# A nanobody against molybdopterin converting factor

The target is a molybdopterin converting factor from an unclassified Flavihumibacter, or possibly one domain of it. The site takes in a hydrophobic patch of strands, a charged loop, the edge of a helix and the C-terminal tail. All structures and outcomes here are computational predictions, with nothing measured experimentally.

Target sequence: MNSEINIMVFGQLAELTGSTSVRVNLPEDTESLKKLLLQQFPVLVNYNFIIAVDKRTITENSNLYEGATIAILPPFSGG

Starting nanobody: QVQLVETGGGLVQAGGSLRLSCAASGNTSGIQAMGWYRQAPGKQRELVAAIYSGNFDIYADSVQGRFTISRDNAKNAVYLQMNSLTPEDTAVYFCNAAAPSSTSPRGYYHYWGQGTQVTVSS

Backbone model:
């Protein structure tokens, strides 16, 4: 069985995904995670979002591992 | 609208601690996140820490393990406990609140405080 991870979803992003929690197969890194999320929720292509891993903001591609706490969060946008 | 007022800034020796406070007033019902940003002279403003619903907190990599954000929902206030400070933490710290934008369904509106100076001497 492939490892699945839980992605916490906050703010307006939860309305777009339909849930505050999304499960995906564990990807190799955060760039792969972005691709998986866009495949599963195409509506996200029109939104910027922040990825946090273990409660730290990600500024560059980062490896993921089983047991990581992962969240997608609204970024700095709007007026 | 929303007003944010920061307190707690000041001068501190390296290795020391400070606690910043930010109180929100006005129409706060739409706020989905509150947090702290900082801007050092000649640098871009950067996220330091934010706290979302359910007290989910996040941190910039540079402060992880040293800073803790917390929230008092009854007072509409957020706090930043800053430990193990270094001169690189010297900046103006701004409180921020984020709410969904009424003029953009894809965006958020950000409210900003006036900022509070934190200076860490060696």
């Amino acid at each position: 069985m492939n490892s699945e991870i839980n992605i916490m979803v906050f703010g307006q992003l939860a309305e777009l995904t339909g849930s505050t929690s999304v499960r995906v197969n564990l990807p190799e890194d955060t760039e792969s995670l972005k691709k998986l999320l866009l495949q599963q929720f195409p509506v996200l292509v029109n939104y910027n979002f922040i990825i946090a891993v273990d409660k730290r903001t990600i500024t560059e591609n980062s490896n993921l591992y089983e047991g990581a706490t992962i969240a997608i969060l609204p970024p700095f946008s709007g007026g | 609208q929303v007003q944010l007022v920061e307190t707690g800034g000041g001068l501190v020796q390296a290795g020391g601690s400070l606690r910043l406070s930010c109180a929100a007033s006005g129409n706060t019902s739409g706020i989905q996140a509150m947090g702290w940003y900082r801007q050092a002279p000649g640098k871009q403003r950067e996220l330091v820490a934010a706290i979302y619903s359910g007290n989910f907190d996040i941190y910039a990599d540079s402060v992880q393990g040293r800073f803790t954000i917390s929230r008092d929902n009854a007072k509409n206030a957020v706090y930043l406990q800053m430990n193990s400070l270094t001169p690189e933490d010297t900046a103006v710290y701004f409180c921020n609140a984020a709410a969904p934008s009424s003029t953009s369904p894809r965006g958020y509106y950000h409210y900003w405080g006036q900022g509070t100076q934190v200076t860490v001497s060696s």

Numbering runs sequentially along each chain, not by an antibody scheme. Initially, the binder's CDR2 loop covers target Met8, Phe10, Ala71 and Leu73 and reaches Lys55. CDR3 and the framework meet the target's tail, from Pro74 to Ser77, while CDR1 and CDR3 touch target Gln12. Each trial mutates the parent sequence, the best binder so far, and is judged against it.

## The CDR2 and CDR3 contacts

Trial 1 changes phenylalanine 56 to tyrosine, proline 100 to arginine, arginine 106 to tyrosine and histidine 110 to tyrosine, and is predicted to be neutral. In the parent, CDR2's Phe56 covers the hydrophobic patch, while the other three, in CDR3, meet target Gln12, Tyr47 and Phe76 respectively. The variant has no reliable pose, so offsetting effects cannot be excluded.

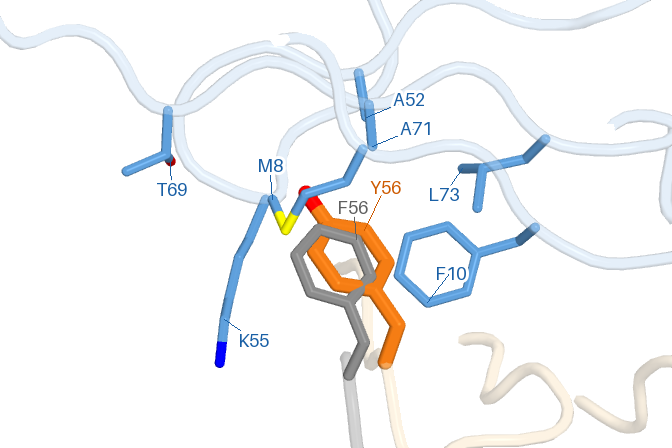
Phenylalanine 56 to tyrosine near target Met8, Phe10 and Leu73, with the old side chain gray, the new one orange and target residues blue. Each close-up shows one of several predicted models, with close polar atoms joined by dashes; the text counts only contacts that most of the models share.

Trial 2 combines aspartate 57 to glycine, tyrosine 59 to lysine, arginine 106 to leucine and tyrosine 108 to arginine. The set is predicted to be deleterious. It removes CDR2's salt bridge from Asp57 to target Lys55, and the CDR3 ring lying on target Pro74. Added positive charge near Lys55 may also hurt, but the pose is uncertain.

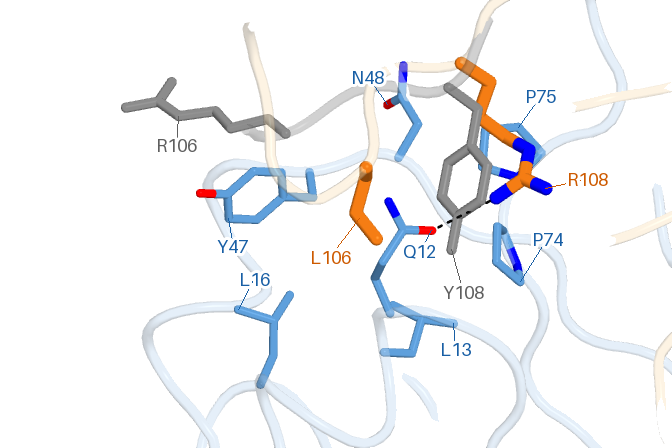
Tyrosine 108 to arginine and arginine 106 to leucine, with target Gln12, Tyr47 and Pro74.

In trial 3, tyrosine 108 to asparagine is predicted to be neutral. The smaller CDR3 residue gives up a hydrogen bond to the backbone of target Gln12 and only grazes Pro74. New contacts from binder Tyr37 and Ala98 to the target's tail may compensate.

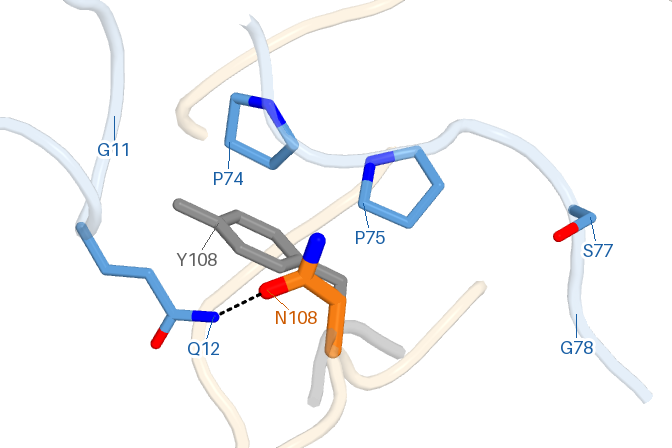
Tyrosine 108 to asparagine beside target Gln12, Pro74 and Pro75.

Trial 4 pairs tyrosine 52 to glutamate with arginine 106 to asparagine, and is predicted to be deleterious. CDR2's Tyr52 rests on target Phe10, Leu73 and Pro74 and hydrogen-bonds to the Pro74 backbone; Arg106 lies against target Asn46 and Tyr47. No dependable pose emerges, but a carboxylate on that nonpolar surface is a plausible cause.

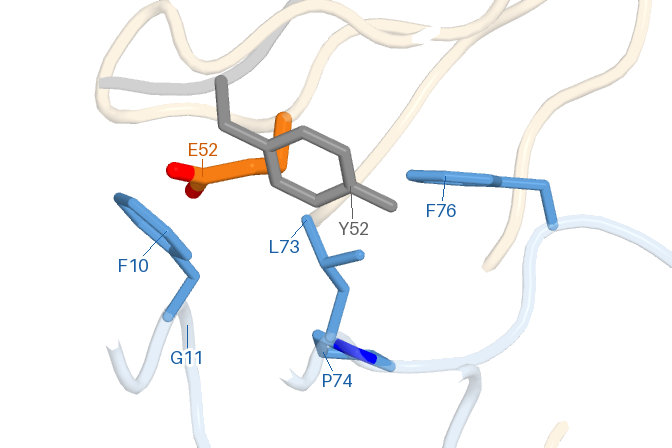
Tyrosine 52 to glutamate among target Phe10, Leu73 and Pro74.

## The tail and the hydrophobic patch

Trial 5, alanine 98 to leucine, is predicted to be beneficial. Alanine at this CDR3 position makes no steady contact, whereas leucine reaches target Pro74 and Phe76, probably filling a gap beside their rings. Framework Tyr37 also gains a hydrogen bond to the Phe76 backbone. Leu98 enters the parent sequence.

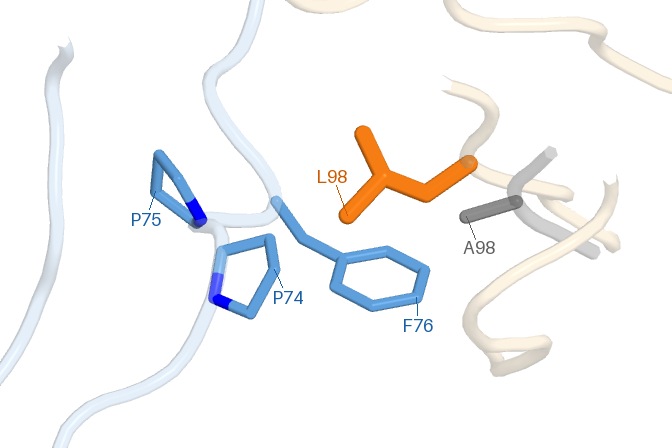
Alanine 98 to leucine beside target Pro74, Pro75 and Phe76.

Phenylalanine 56 to valine, in trial 6, is predicted to be strongly deleterious. The parent's ring spans target Met8, Phe10, Lys55, Ala71 and Leu73. Valine is also nonpolar but probably too short to cover that surface, and the model no longer places the binder with confidence.

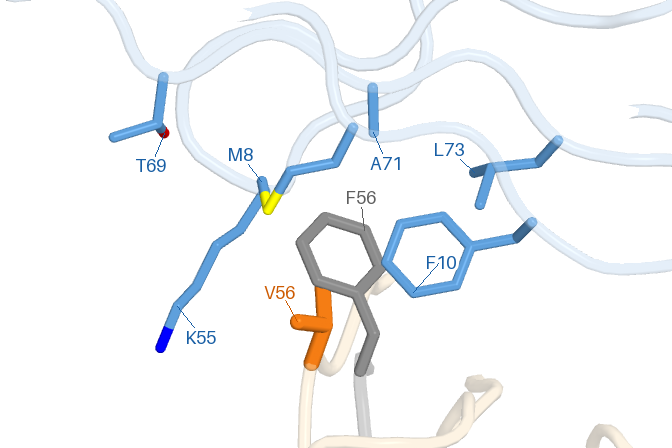
Phenylalanine 56 to valine over target Met8, Phe10, Ala71 and Leu73.

Trial 7 brings together phenylalanine 56 to tyrosine, isoleucine 58 to alanine, arginine 106 to tyrosine and histidine 110 to tyrosine. This is predicted to be beneficial, and all four are kept. Tyr56 preserves the old ring's contacts and adds target Ala52, while neighboring Ala58 largely withdraws from target Lys55, Thr57 and Leu73. Tyr106 settles against target Asn46 and Tyr47, which arginine was by now only brushing. Tyr110 lies on target Phe76 and Ser77 and hydrogen-bonds to the Pro75 backbone. The three tyrosines also appear in the neutral trial 1, so context seems to matter, and no single mutation can be credited.

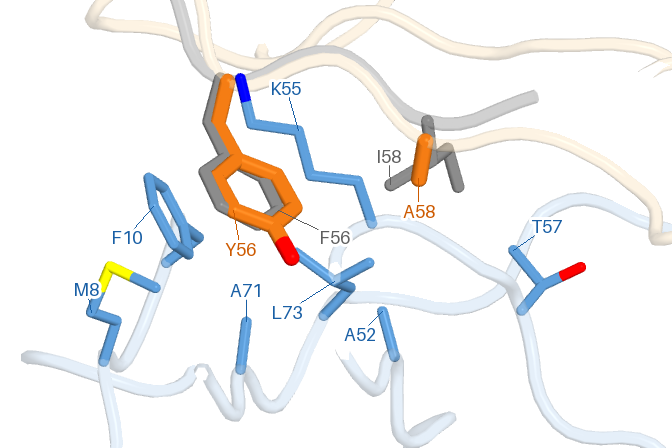
Phenylalanine 56 to tyrosine and isoleucine 58 to alanine, with target Phe10, Ala52, Lys55 and Leu73.

Trial 8, aspartate 57 to threonine with leucine 98 to tyrosine, is predicted to be deleterious. Threonine cannot keep the salt bridge to target Lys55. Tyr98 touches target Pro74 and Phe76 as leucine does, but binder Tyr37 loses its hold on target Ser77. Lost charge pairing, crowding at the tail, or both could be responsible.

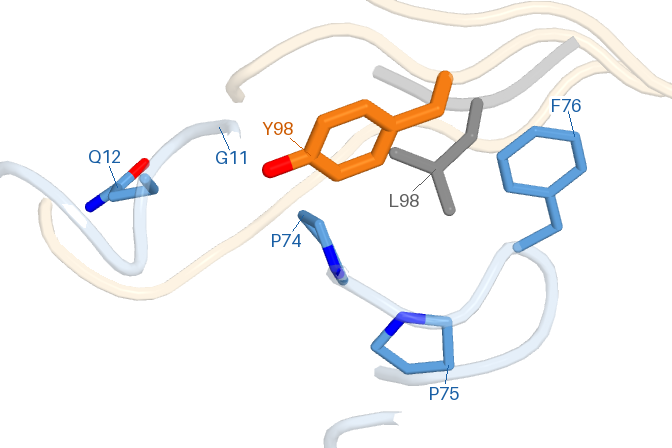
Leucine 98 to tyrosine next to target Pro74 and Phe76.

For trial 9, glycine 35 to arginine with tyrosine 52 to isoleucine is predicted to be strongly deleterious. CDR1's Gly35 sits at the edge of target Phe76, where a long charged side chain may not fit. Isoleucine lacks both the ring of Tyr52 and its hydroxyl for bonding to the target backbone. Without a credible pose, both explanations remain conjecture.

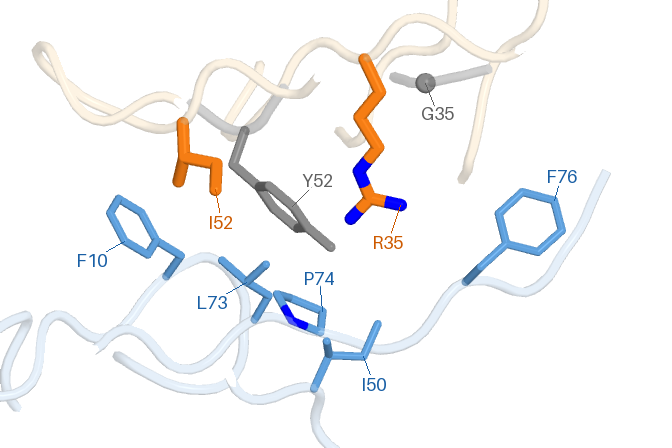
Tyrosine 52 to isoleucine and glycine 35 to arginine, with target Phe10, Leu73 and Phe76.

## The rim and the aromatic core

In trial 10, tyrosine 106 to leucine is predicted to be neutral. Packing against target Asn46 and Tyr47 gives way to glancing contact with Tyr47 and Asn48, and binder Pro105 loses a backbone hydrogen bond to Tyr47. This edge of the interface apparently contributes little.

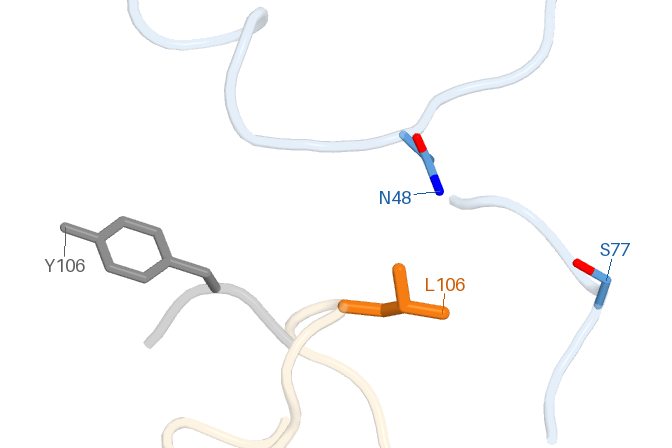
Tyrosine 106 to leucine near target Asn48 and Ser77, with the old binder laid onto the new pose.

Trial 11 makes the mutations glutamine 32 to serine, tyrosine 52 to arginine, tyrosine 56 to methionine and tyrosine 108 to phenylalanine. Together they are predicted to be strongly deleterious. CDR1's Gln32 hydrogen-bonds to the backbone of target Gln12 in the parent, and Tyr108 lies on target Pro74 and Pro75. The variant's placement is unresolved, but losing both CDR2 rings over target Phe10 and Leu73 seems the likeliest cause.

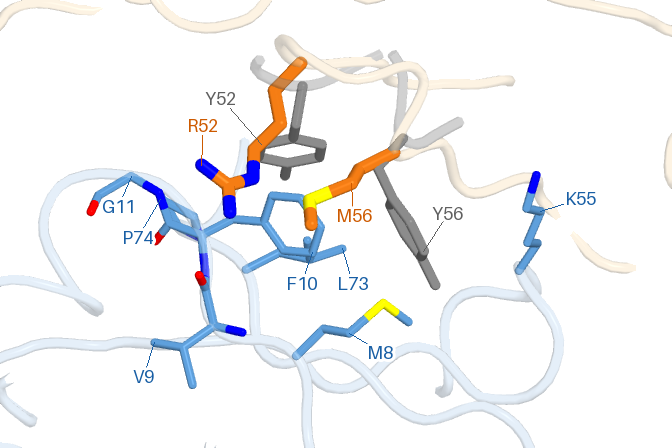
Tyrosine 52 to arginine and tyrosine 56 to methionine near target Met8, Phe10 and Leu73, with the variant laid onto the earlier design's pose.

Trial 12 joins alanine 33 to lysine, tyrosine 56 to threonine, tyrosine 106 to methionine and tyrosine 110 to phenylalanine, and is predicted to be strongly deleterious. Lysine puts a charge where CDR1's Ala33 meets target Phe76, and Phe110 lacks the hydroxyl for bonding to target Pro75. No reliable pose is available, though threonine at 56 resembles the short valine of trial 6.

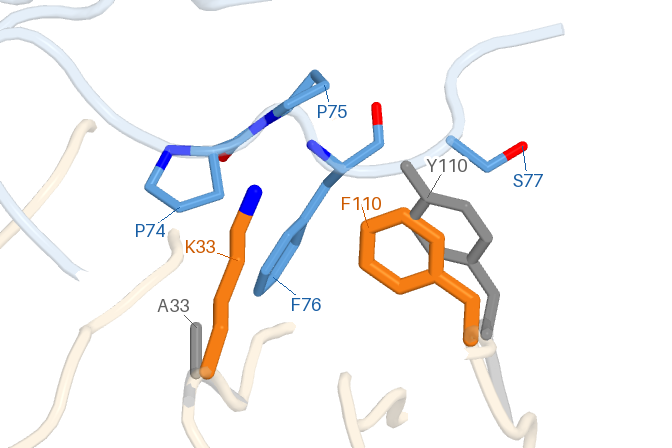
Tyrosine 110 to phenylalanine and alanine 33 to lysine near target Pro75 and Phe76, with the variant laid onto the earlier design's pose.

Trial 13 changes serine 53 to valine, tyrosine 56 to methionine, alanine 58 to leucine and tyrosine 59 to glutamate, all in CDR2. The result is predicted to be deleterious. Val53, like serine, only skims target Phe10. Met56 still reaches target Met8, Phe10, Lys55 and Leu73 but misses Ala52 and Ala71. Glu59 keeps the backbone pairing with target Lys55 but loses that with Thr57. Leu58's added packing on target Lys55 and Leu73 apparently cannot make up the difference.

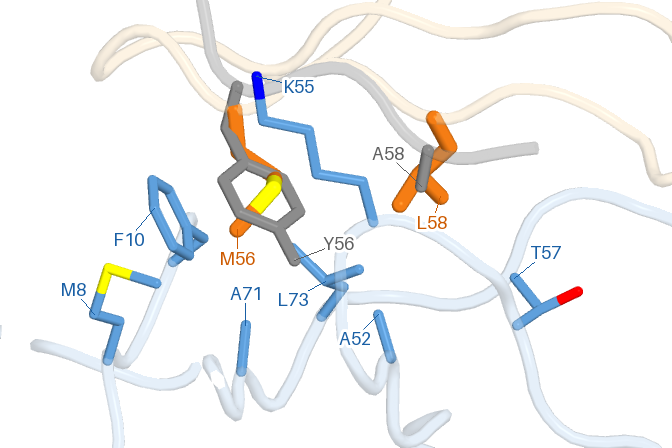
Tyrosine 56 to methionine and alanine 58 to leucine, with target Phe10, Lys55, Ala71 and Leu73.

## The helix edge, the tail and CDR2

In trial 14, glutamine 32 to aspartate with proline 100 to arginine is predicted to be beneficial, and the pair joins the parent sequence. The direct contacts do not explain this: Asp32 loses the hydrogen bond to target Gln12, which Arg100, like proline, scarcely touches. An indirect shift in CDR3 may contribute, since Tyr108 now bonds to the Gln12 backbone and Tyr106 reaches target Leu16, although some framework contacts with the tail disappear.

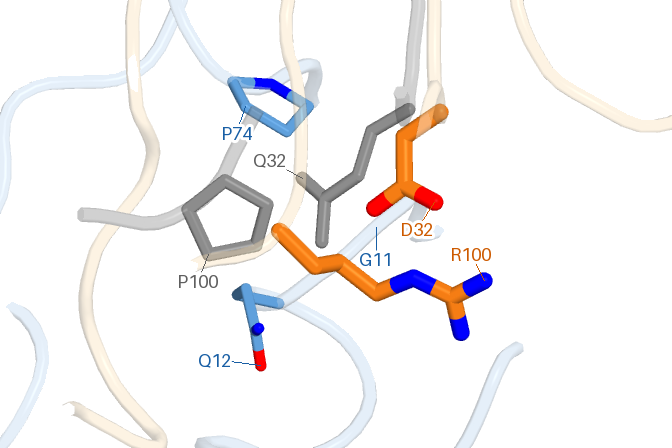
Glutamine 32 to aspartate and proline 100 to arginine, near target Gly11 and Gln12.

Trial 15 combines tyrosine 56 to glutamate, aspartate 57 to serine, tyrosine 108 to phenylalanine and tyrosine 110 to histidine, and is predicted to be strongly deleterious. It replaces a ring on the hydrophobic patch with a charge, removes the salt bridge partner of target Lys55, and deletes the hydroxyl available to target Gln12. It also shrinks the ring against target Phe76. The pose is too uncertain to weigh these separately.

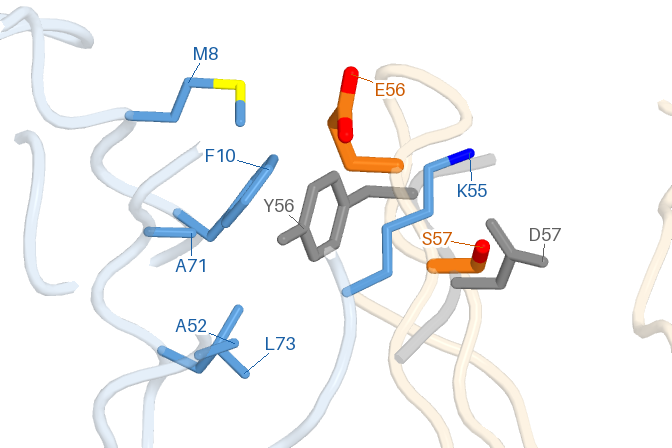
Tyrosine 56 to glutamate and aspartate 57 to serine, with target Phe10, Lys55 and Leu73.

Asparagine 96 to lysine with proline 105 to glutamine, in trial 16, is predicted to be strongly deleterious. Yet both CDR3 residues gain hydrogen bonds: Lys96 to the backbone of target Phe76 and Gly78, and Gln105 through its backbone to target Gln12. The contacts do not account for the outcome. Burying a charge beside Phe76, or losing proline's restraint on the loop, might.

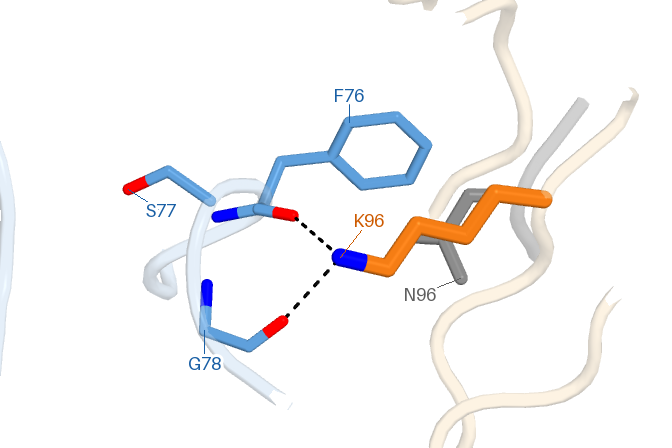
Asparagine 96 to lysine beside target Phe76, Ser77 and Gly78.

Trial 17, serine 53 to glycine with serine 104 to glutamate, is predicted to be neutral. CDR2 gives up only a faint contact with target Phe10, and CDR3 position 104 has no steady partner before or after. Both positions appear peripheral.

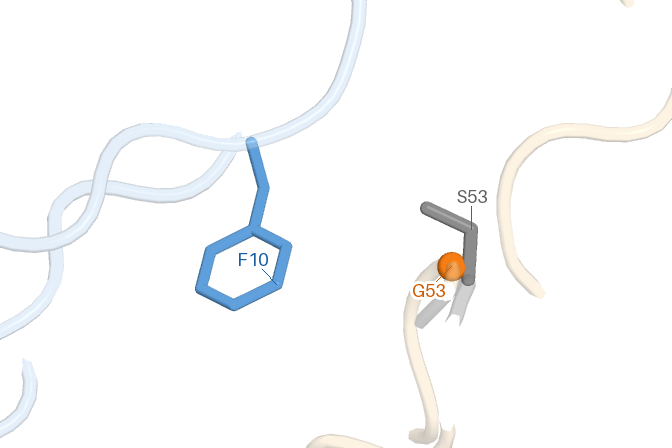
Serine 53 to glycine near target Phe10.

In trial 18, arginine 100 to tyrosine is predicted to be deleterious. Tyrosine packs against target Gln12 more fully than arginine does, so contact alone gives no explanation. Arginine's charge may be useful near target Glu15 or binder Asp32, although no salt bridge to the target is seen.

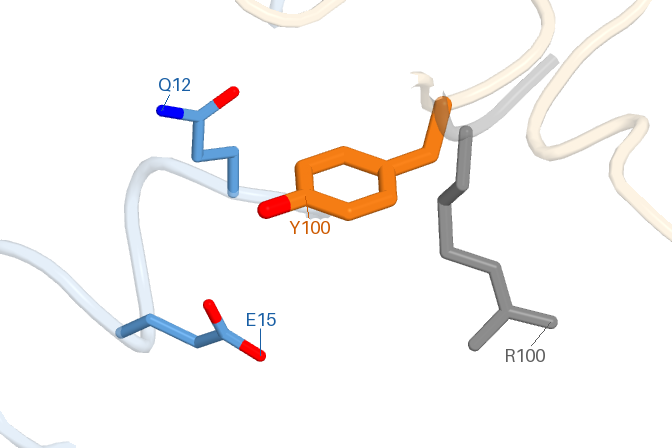
Arginine 100 to tyrosine near target Gln12 and Glu15.

## The interface as a whole

The best design is that of trial 14, which also carries the mutations of trials 5 and 7. It is predicted to bind far better than the starting nanobody, with moderate confidence in the modelled interface.

Final nanobody: QVQLVETGGGLVQAGGSLRLSCAASGNTSGIDAMGWYRQAPGKQRELVAAIYSGNYDAYADSVQGRFTISRDNAKNAVYLQMNSLTPEDTAVYFCNALARSSTSPYGYYYYWGQGTQVTVSS

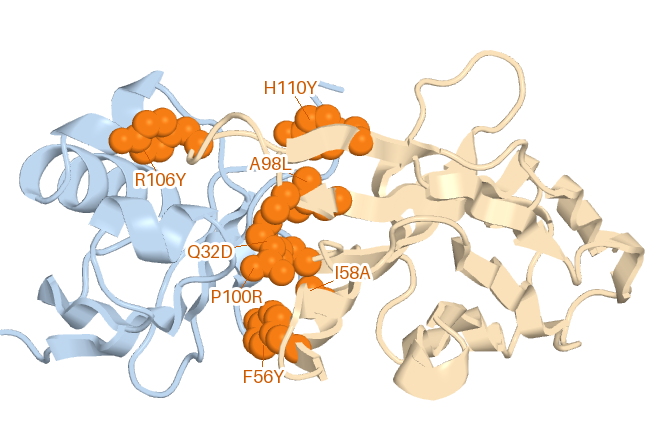
The whole final complex, with the target pale blue, the binder pale orange and side chains that differ from the start as orange spheres.

The predictions favor aromatic rings at binder positions 52 and 56, covering the patch around target Phe10 and Leu73. The clearest evidence is at 56, where phenylalanine and tyrosine both serve and valine alone is enough for a large predicted loss. Next to these rings, they favor keeping Asp57 paired with target Lys55, and the backbone of position 59 bonded to target Lys55 and Thr57, though neither is tested alone.

At the tail, the predictions favor a medium-sized nonpolar side chain, leucine, at binder position 98. It helps enclose target Phe76 together with binder Ala33, Tyr37, Ala50, Asn96 and Tyr110. Near target Gln12, arginine is preferred to tyrosine at position 100. Binder positions 53, 104, 106 and 108 each tolerate at least one substitution.

The changes to avoid are short or charged replacements for the CDR2 rings and, more tentatively, long cationic side chains at binder positions 33, 35 and 96 around target Phe76. In these predictions, well-fitted nonpolar packing appears a better guide than extra hydrogen bonds.